The target was a protein from the Pasteurellaceae, annotated as a bacteriophage or plasmid stabilization system protein. Its site comprised a strand near the N-terminus and the neighbouring helices, where hydrophobic side chains lay among charged and polar ones.

Target sequence: MAVIRWASRASKQIRTIDSRYLDRIIEKIEALQQFPNVQADIIELKGEKNKGKFRMRVGFYRVIFKVVNNKPIIIEIQEIKKRDERTYN

Starting sequence of the 64-residue minibinder: SQREIRELEGALARLAAKMAEQRRTGEPVMFEMPSGNPVFLDAGGLEAIWEYLLRLLREARAAQ

Predicted complex (target, then binder):
Amino acid sequence: MAVIRWASRASKQIRTIDSRYLDRIIEKIEALQQFPNVQADIIELKGEKNKGKFRMRVGFYRVIFKVVNNKPIIIEIQEIKKRDERTYN
Amino acid sequence: SQREIRELEGALARLAAKMAEQRRTGEPVMFEMPSGNPVFLDAGGLEAIWEYLLRLLREARAAQ
Repeated sequence: MAVIRWASRASKQIRTIDSRYLDRIIEKIEALQQFPNVQADIIELKGEKNKGKFRMRVGFYRVIFKVVNNKPIIIEIQEIKKRDERTYN
Repeated sequence: SQREIRELEGALARLAAKMAEQRRTGEPVMFEMPSGNPVFLDAGGLEAIWEYLLRLLREARAAQ
């Protein structure tokens, strides 16, 4: 079972999350303790600068996390942000 | 509701005890979320869950 570690930025971002999504986001992050055996919308980010980084989508939010292969495995929650819809406009 | 407020206050008290345990041992601790799900948390994770539960409590109190 993995250890969830919260980066300072992600911890502070909890304060700004839309309350309608907050419980669901926390629930999905809790489920990451079972990574990689988790039922969620997760992709691995590509590129050398993103080695070991993943994105989980929860509604209009994305959770950026890094997997560190230690004993135990560490899931570091780095960022929780709303998706930028401007990309299509 | 007063029931939600009492439950959140209880969860915060349990979390404070787990934070003290983590500080003493330096090791991650198991905490049962209000959902009933156990989570394994180090210091950073405990702080994040503290902020989450405080936000829920603040919102529950404001709705009264």

All structures and binding effects described here were predicted by computation, not measured.

In the starting model, the binder's second strand paired with the target's strand through a backbone hydrogen bond between binder F40 and target I4. Its second helix lay against the target's helices, reaching S11, R15 and the surface around L22, D23 and I26. Each step altered the best design so far, the incumbent, and was judged against it. All changes were in the binder.

In the first step, the predicted affinity of the F40I and A48M variant increased greatly. On the second strand, I40 kept the contact with target V3, exchanged M1 for R5, and added backbone hydrogen bonding with W6. On the second helix, M48 reached beyond alanine's partners, target W6 and S11, to I14 and R15. Isoleucine favours strands and methionine can fill hydrophobic space, but the changes came together and the pose shifted, so neither could take sole credit. Both were carried forward.

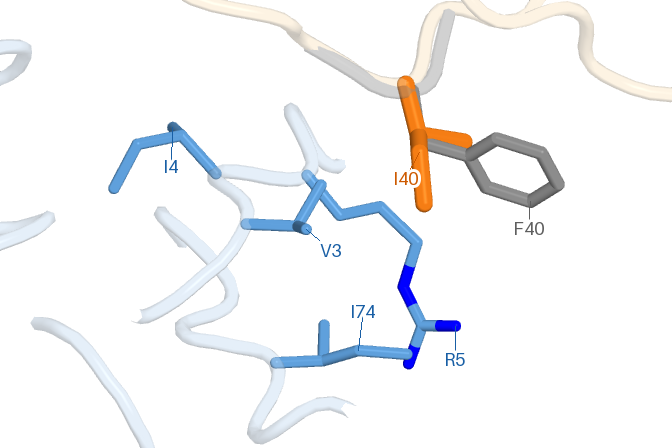
F40I with target V3, I4, R5 and I74, the old binder laid onto the new pose, showing the old side chain in gray, the new in orange and target residues in blue. Each close-up shows one of several predicted models, with close polar atoms joined by dashes; the text goes by what most predictions agree on, which may be fewer bonds.

The next change, R55S, made the modelled hold much looser. R55, on the second helix, had rested against target S19 and formed a salt bridge with D23, whereas serine found no steady partner. Serine's small size and modest helix propensity may have mattered, so the lost charge was not necessarily the cause.

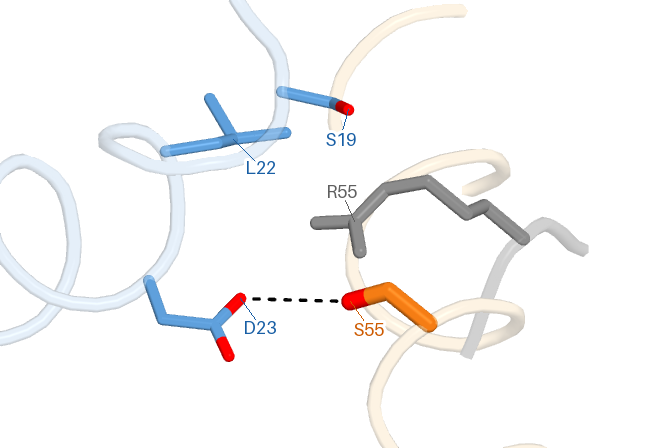
R55S with target S19, L22 and D23.

D42Y yielded a binder expected to grip the target far less firmly than the incumbent. D42, in the loop after the second strand, had hydrogen bonded to target S8. The variant could not be placed reliably, leaving only the inference that a bulky ring suited this polar turn poorly.

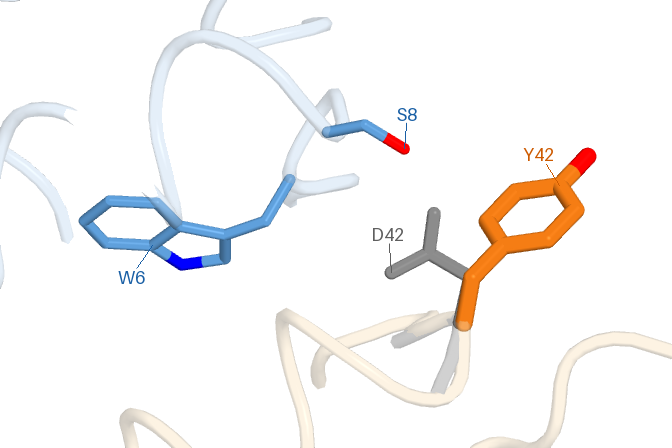
D42Y laid onto the earlier design's pose, with target W6 and S8.

With M33H, computed affinity fell sharply. M33, on the first strand, had lain against target E30, and no dependable complex emerged with histidine. A flexible, nonpolar chain may have been needed there, either to meet the target or to support the binder's own fold.

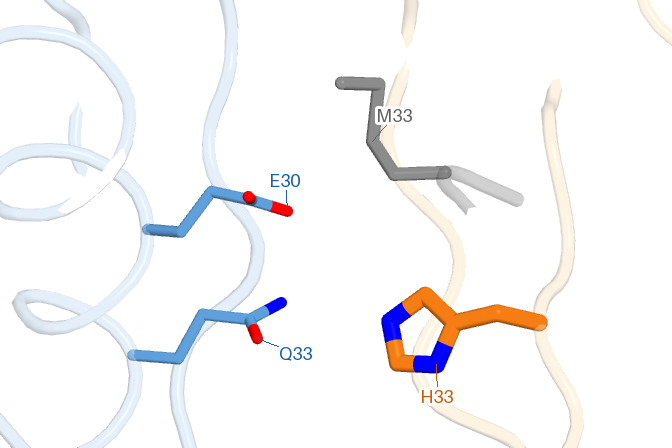
M33H laid onto the earlier design's pose, with target E30 and Q33.

The change N37V tightened the predicted hold. On the second strand, asparagine's hydrogen bonds to target E30 and Q33 gave way to valine packing against both. Binder V39 also gained contact with target I4, and Y52 a hydrogen bond to target D23. A compact, β-branched residue plausibly steadied the strand, and this variant became the incumbent.

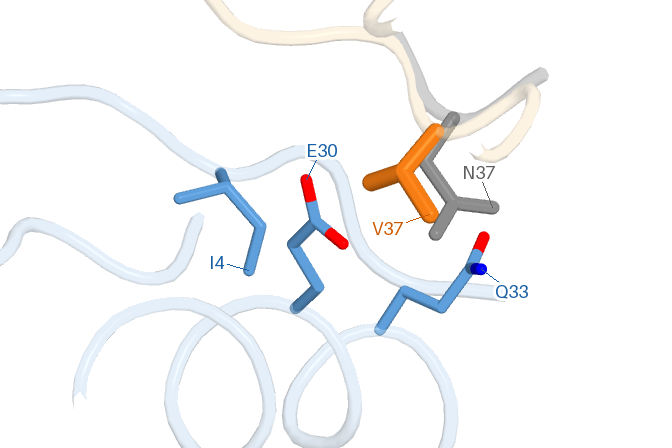
N37V with target I4, E30 and Q33.

Together, V37Y and I40W gave a binder predicted to grip far less firmly. V37 had packed against target E30 and Q33, and I40 against V3 and R5, but the variant had no convincing placement. Large rings may have crowded the second strand, although this step could not apportion the blame.

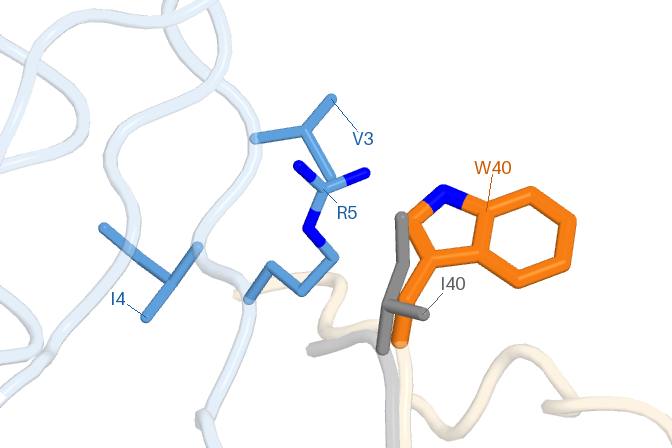
I40W laid onto the earlier design's pose, with target V3, I4 and R5.

The E51Y variant's modelled affinity was maintained. E51, on the second helix, had formed a salt bridge with target R15, which tyrosine only grazed. Binder E47 came to rest against that arginine, perhaps compensating, and the incumbent was retained.

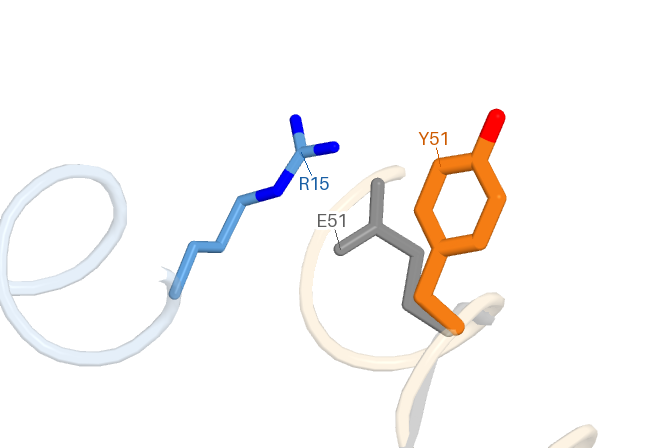
E51Y with target R15.

The paired changes I40M and Y52R loosened the computed hold. M40 preserved the backbone pairing but lost target V3. On the second helix, R52 still lay against target L22 and I26 and replaced tyrosine's hydrogen bond to D23 with a salt bridge. Either the loss of β-branching or a charge placed beside hydrophobic residues could have outweighed that ion pair.

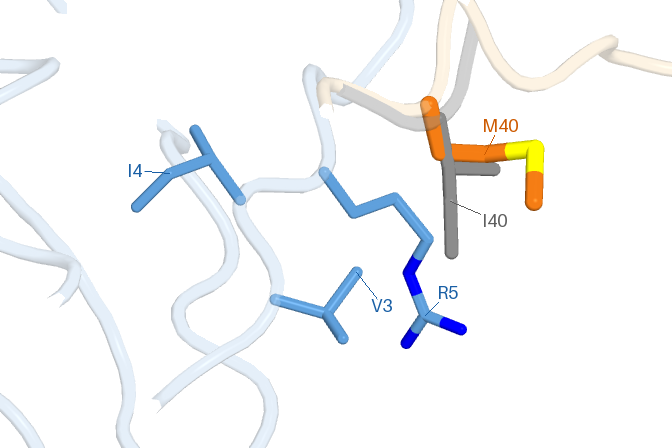
I40M with target V3, I4 and R5.

V37Y alone produced a binder expected to grip much less firmly. Tyrosine met target E30 and Q33 just as valine had, so the contacts did not explain the loss, though its bulk may have strained the fit. This change was enough to account for the earlier result with I40W, leaving tryptophan's own effect unknown.

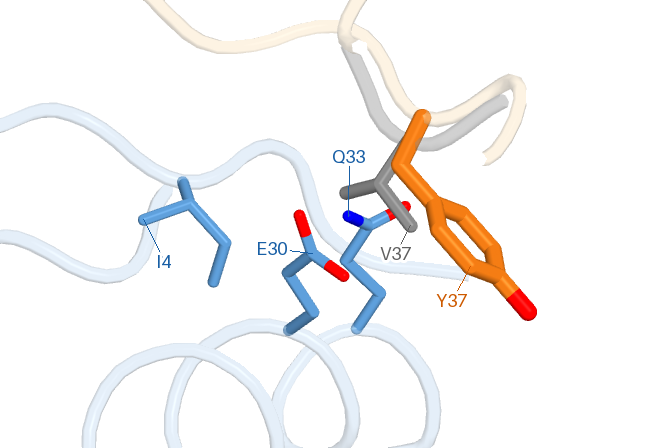
V37Y with target I4, E30 and Q33.

Predicted affinity dropped steeply for M33N. Methionine had contacted target E30, whereas the asparagine variant gave no trustworthy pose. Two polar replacements had now fared poorly, strengthening the inference that this position needed nonpolar packing.

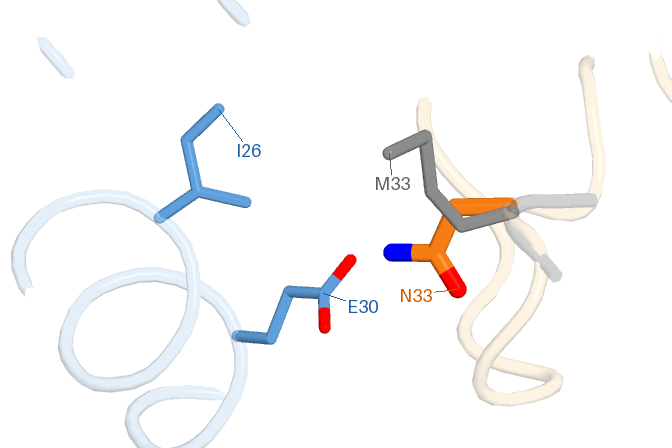
M33N laid onto the earlier design's pose, with target I26 and E30.

The change M48E left the modelled hold far looser. Glutamate kept contact with target I14 and R15 but lost W6 and S11. It formed a salt bridge with R15 while binder E51 lost its own, so the variant apparently gave up hydrophobic packing merely to move an ion pair.

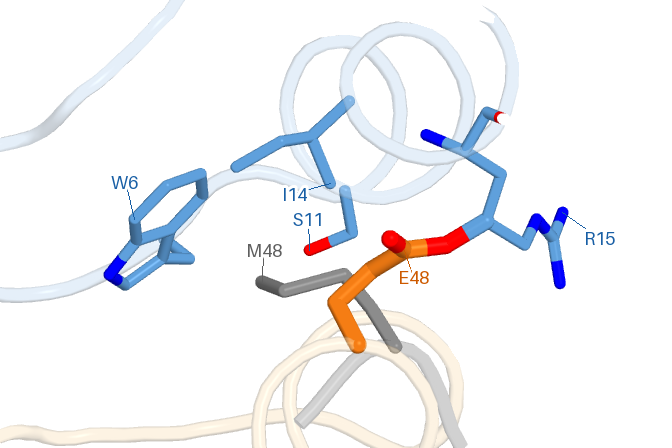
M48E with target W6, S11, I14 and R15.

G44D yielded a binder predicted to grip more firmly. Near the start of the second helix, glycine had scarcely reached target S11, whereas aspartate hydrogen bonded to S8 and packed against S8 and K12. A polar side chain seemed to engage surface that glycine had left unused, and the change was carried forward.

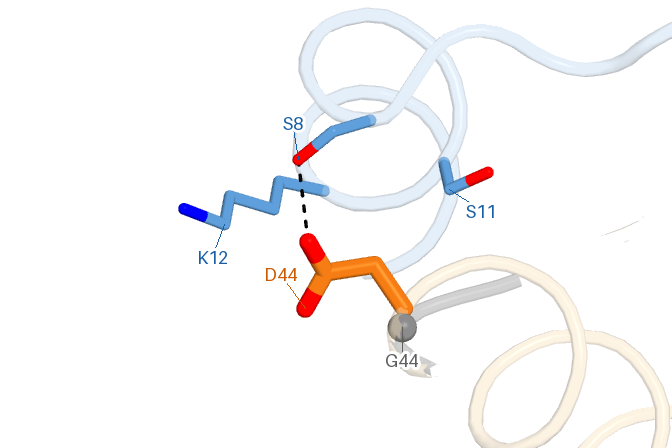
G44D with target S8, S11 and K12.

The computed affinity of V37T was essentially unchanged. Threonine kept valine's packing against target E30 and Q33 and added a hydrogen bond to Q33, while binder Y52 lost its bond to target D23. The shared β-branched shape appeared to matter more than polarity, and V37 stayed.

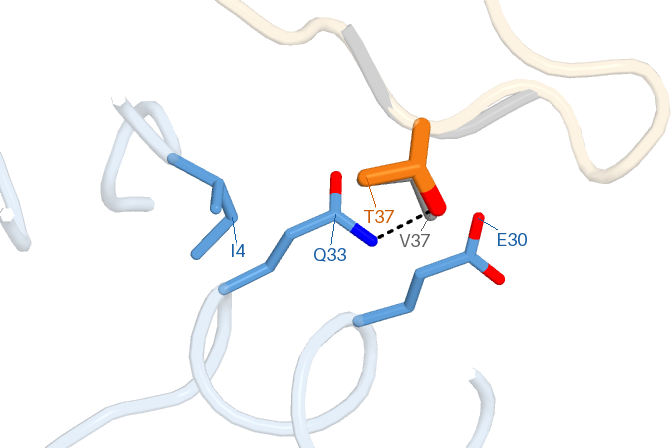
V37T with target I4, E30 and Q33.

Combining V37T with I40F made the predicted hold looser. T37 made the same contacts as before, while F40 retained the backbone pairing and target R5 but lost V3. Since V37T alone had been neutral, phenylalanine was the likely cause, suggesting that isoleucine fitted better across the paired strands.

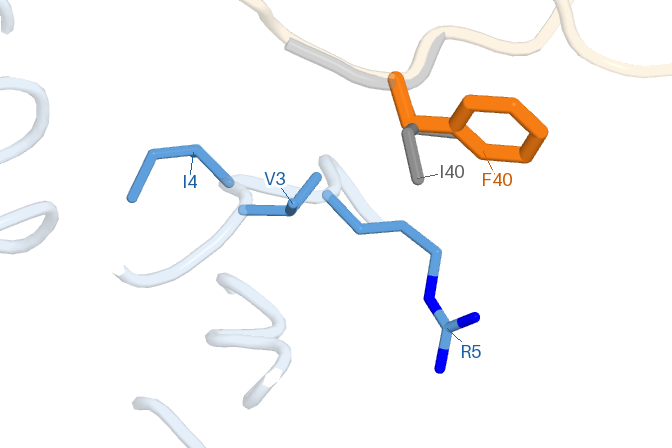
I40F with target V3, I4 and R5.

S35Y with G45N gave a binder expected to grip far less firmly. S35, in the loop between the strands, had hydrogen bonded to target E30, and G45, on the second helix, had lightly brushed target S11. Either position might have lacked room for a larger residue, but no reliable complex was obtained and the effects could not be separated.

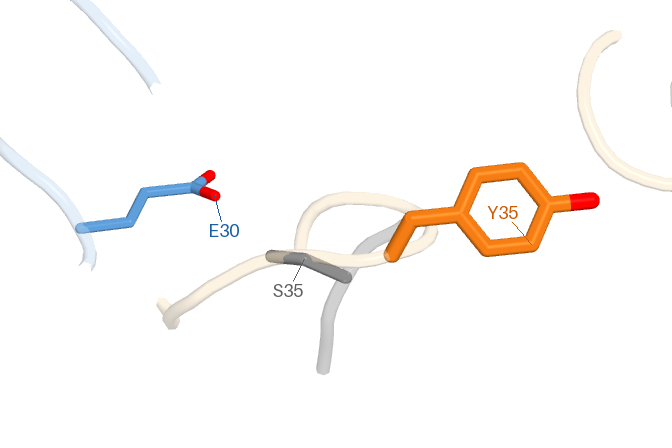
S35Y laid onto the earlier design's pose, with target E30.

For E47Q with R55H, modelled affinity stayed about level, and the incumbent stood. These second-helix residues gave up salt bridges, E47 with target R15 and R55 with target D23, for only glancing contact. Neither bridge therefore seemed essential. The contacts did not explain why histidine was tolerated where serine had not been, though its greater size may have helped.

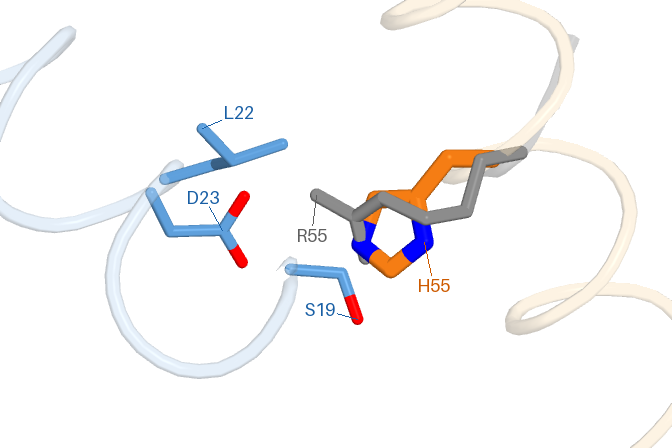
R55H with target S19, L22 and D23.

The changes M30I and D44Q left the computed hold neither tighter nor looser, and were not kept. On the first strand, I30 lost methionine's contact with target V3. Q44 still packed against target S8 and K12 but hydrogen bonded to R15 instead of S8. Position 44 thus appeared not to require a charge, unless the two changes had offset each other.

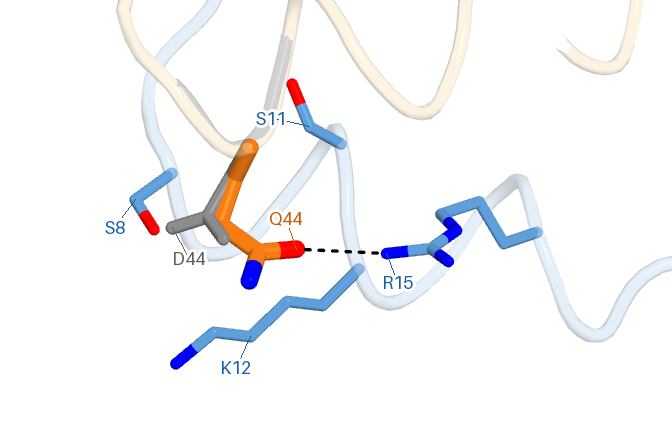
D44Q with target S8, S11, K12 and R15.

E51I yielded a binder predicted to grip about as firmly as the incumbent, which it did not replace. Isoleucine lost the salt bridge to target R15 but still lay against that residue, and binder E47 added packing there. As with tyrosine, the charge at position 51 seemed dispensable.

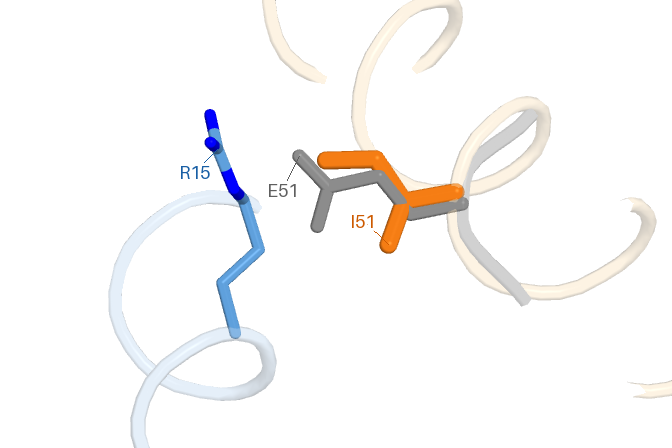
E51I with target R15.

The best design overall carried N37V, I40 from F40I, G44D and A48M. Its interface was modelled with confidence, and its predicted binding was far stronger than that of the starting design.

Final sequence: SQREIRELEGALARLAAKMAEQRRTGEPVMFEMPSGVPVILDADGLEMIWEYLLRLLREARAAQ

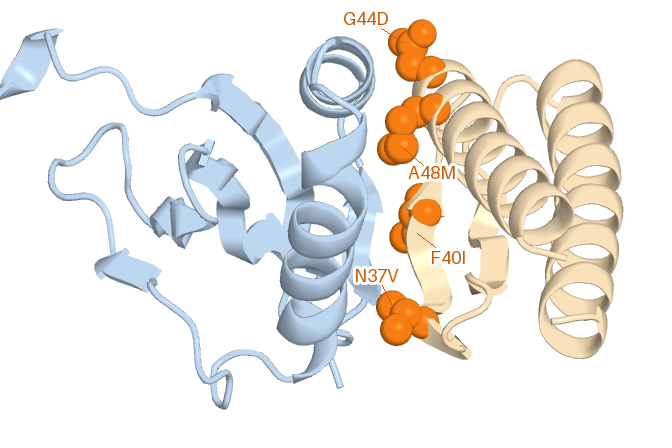
The whole final complex, with the target in pale blue, the binder in pale orange and the side chains that differ from the start as orange spheres.

Taken together, the predictions favoured a binder that paired its second strand with the backbone of target I4 and W6 and carried β-branched side chains along it: isoleucine at position 40, against target V3 and R5, and valine or threonine at 37, against target E30 and Q33. On the second helix they favoured a long nonpolar residue at 48, spanning target W6 to R15, and a polar side chain at 44 that reached target S8 and K12. The best design also retained M33, small polar loop residues at 35 and 42, and Y52 over target L22 and I26, although positions 35 and 52 were never varied alone.

Individual salt bridges from binder positions 47, 51 and 55 appeared to count for less, though shortening 55 to serine was costly. The predictions argued against aromatic rings at 37, 42 and probably 40, polar replacements at 33, and an acidic residue in place of the hydrophobic packing at 48.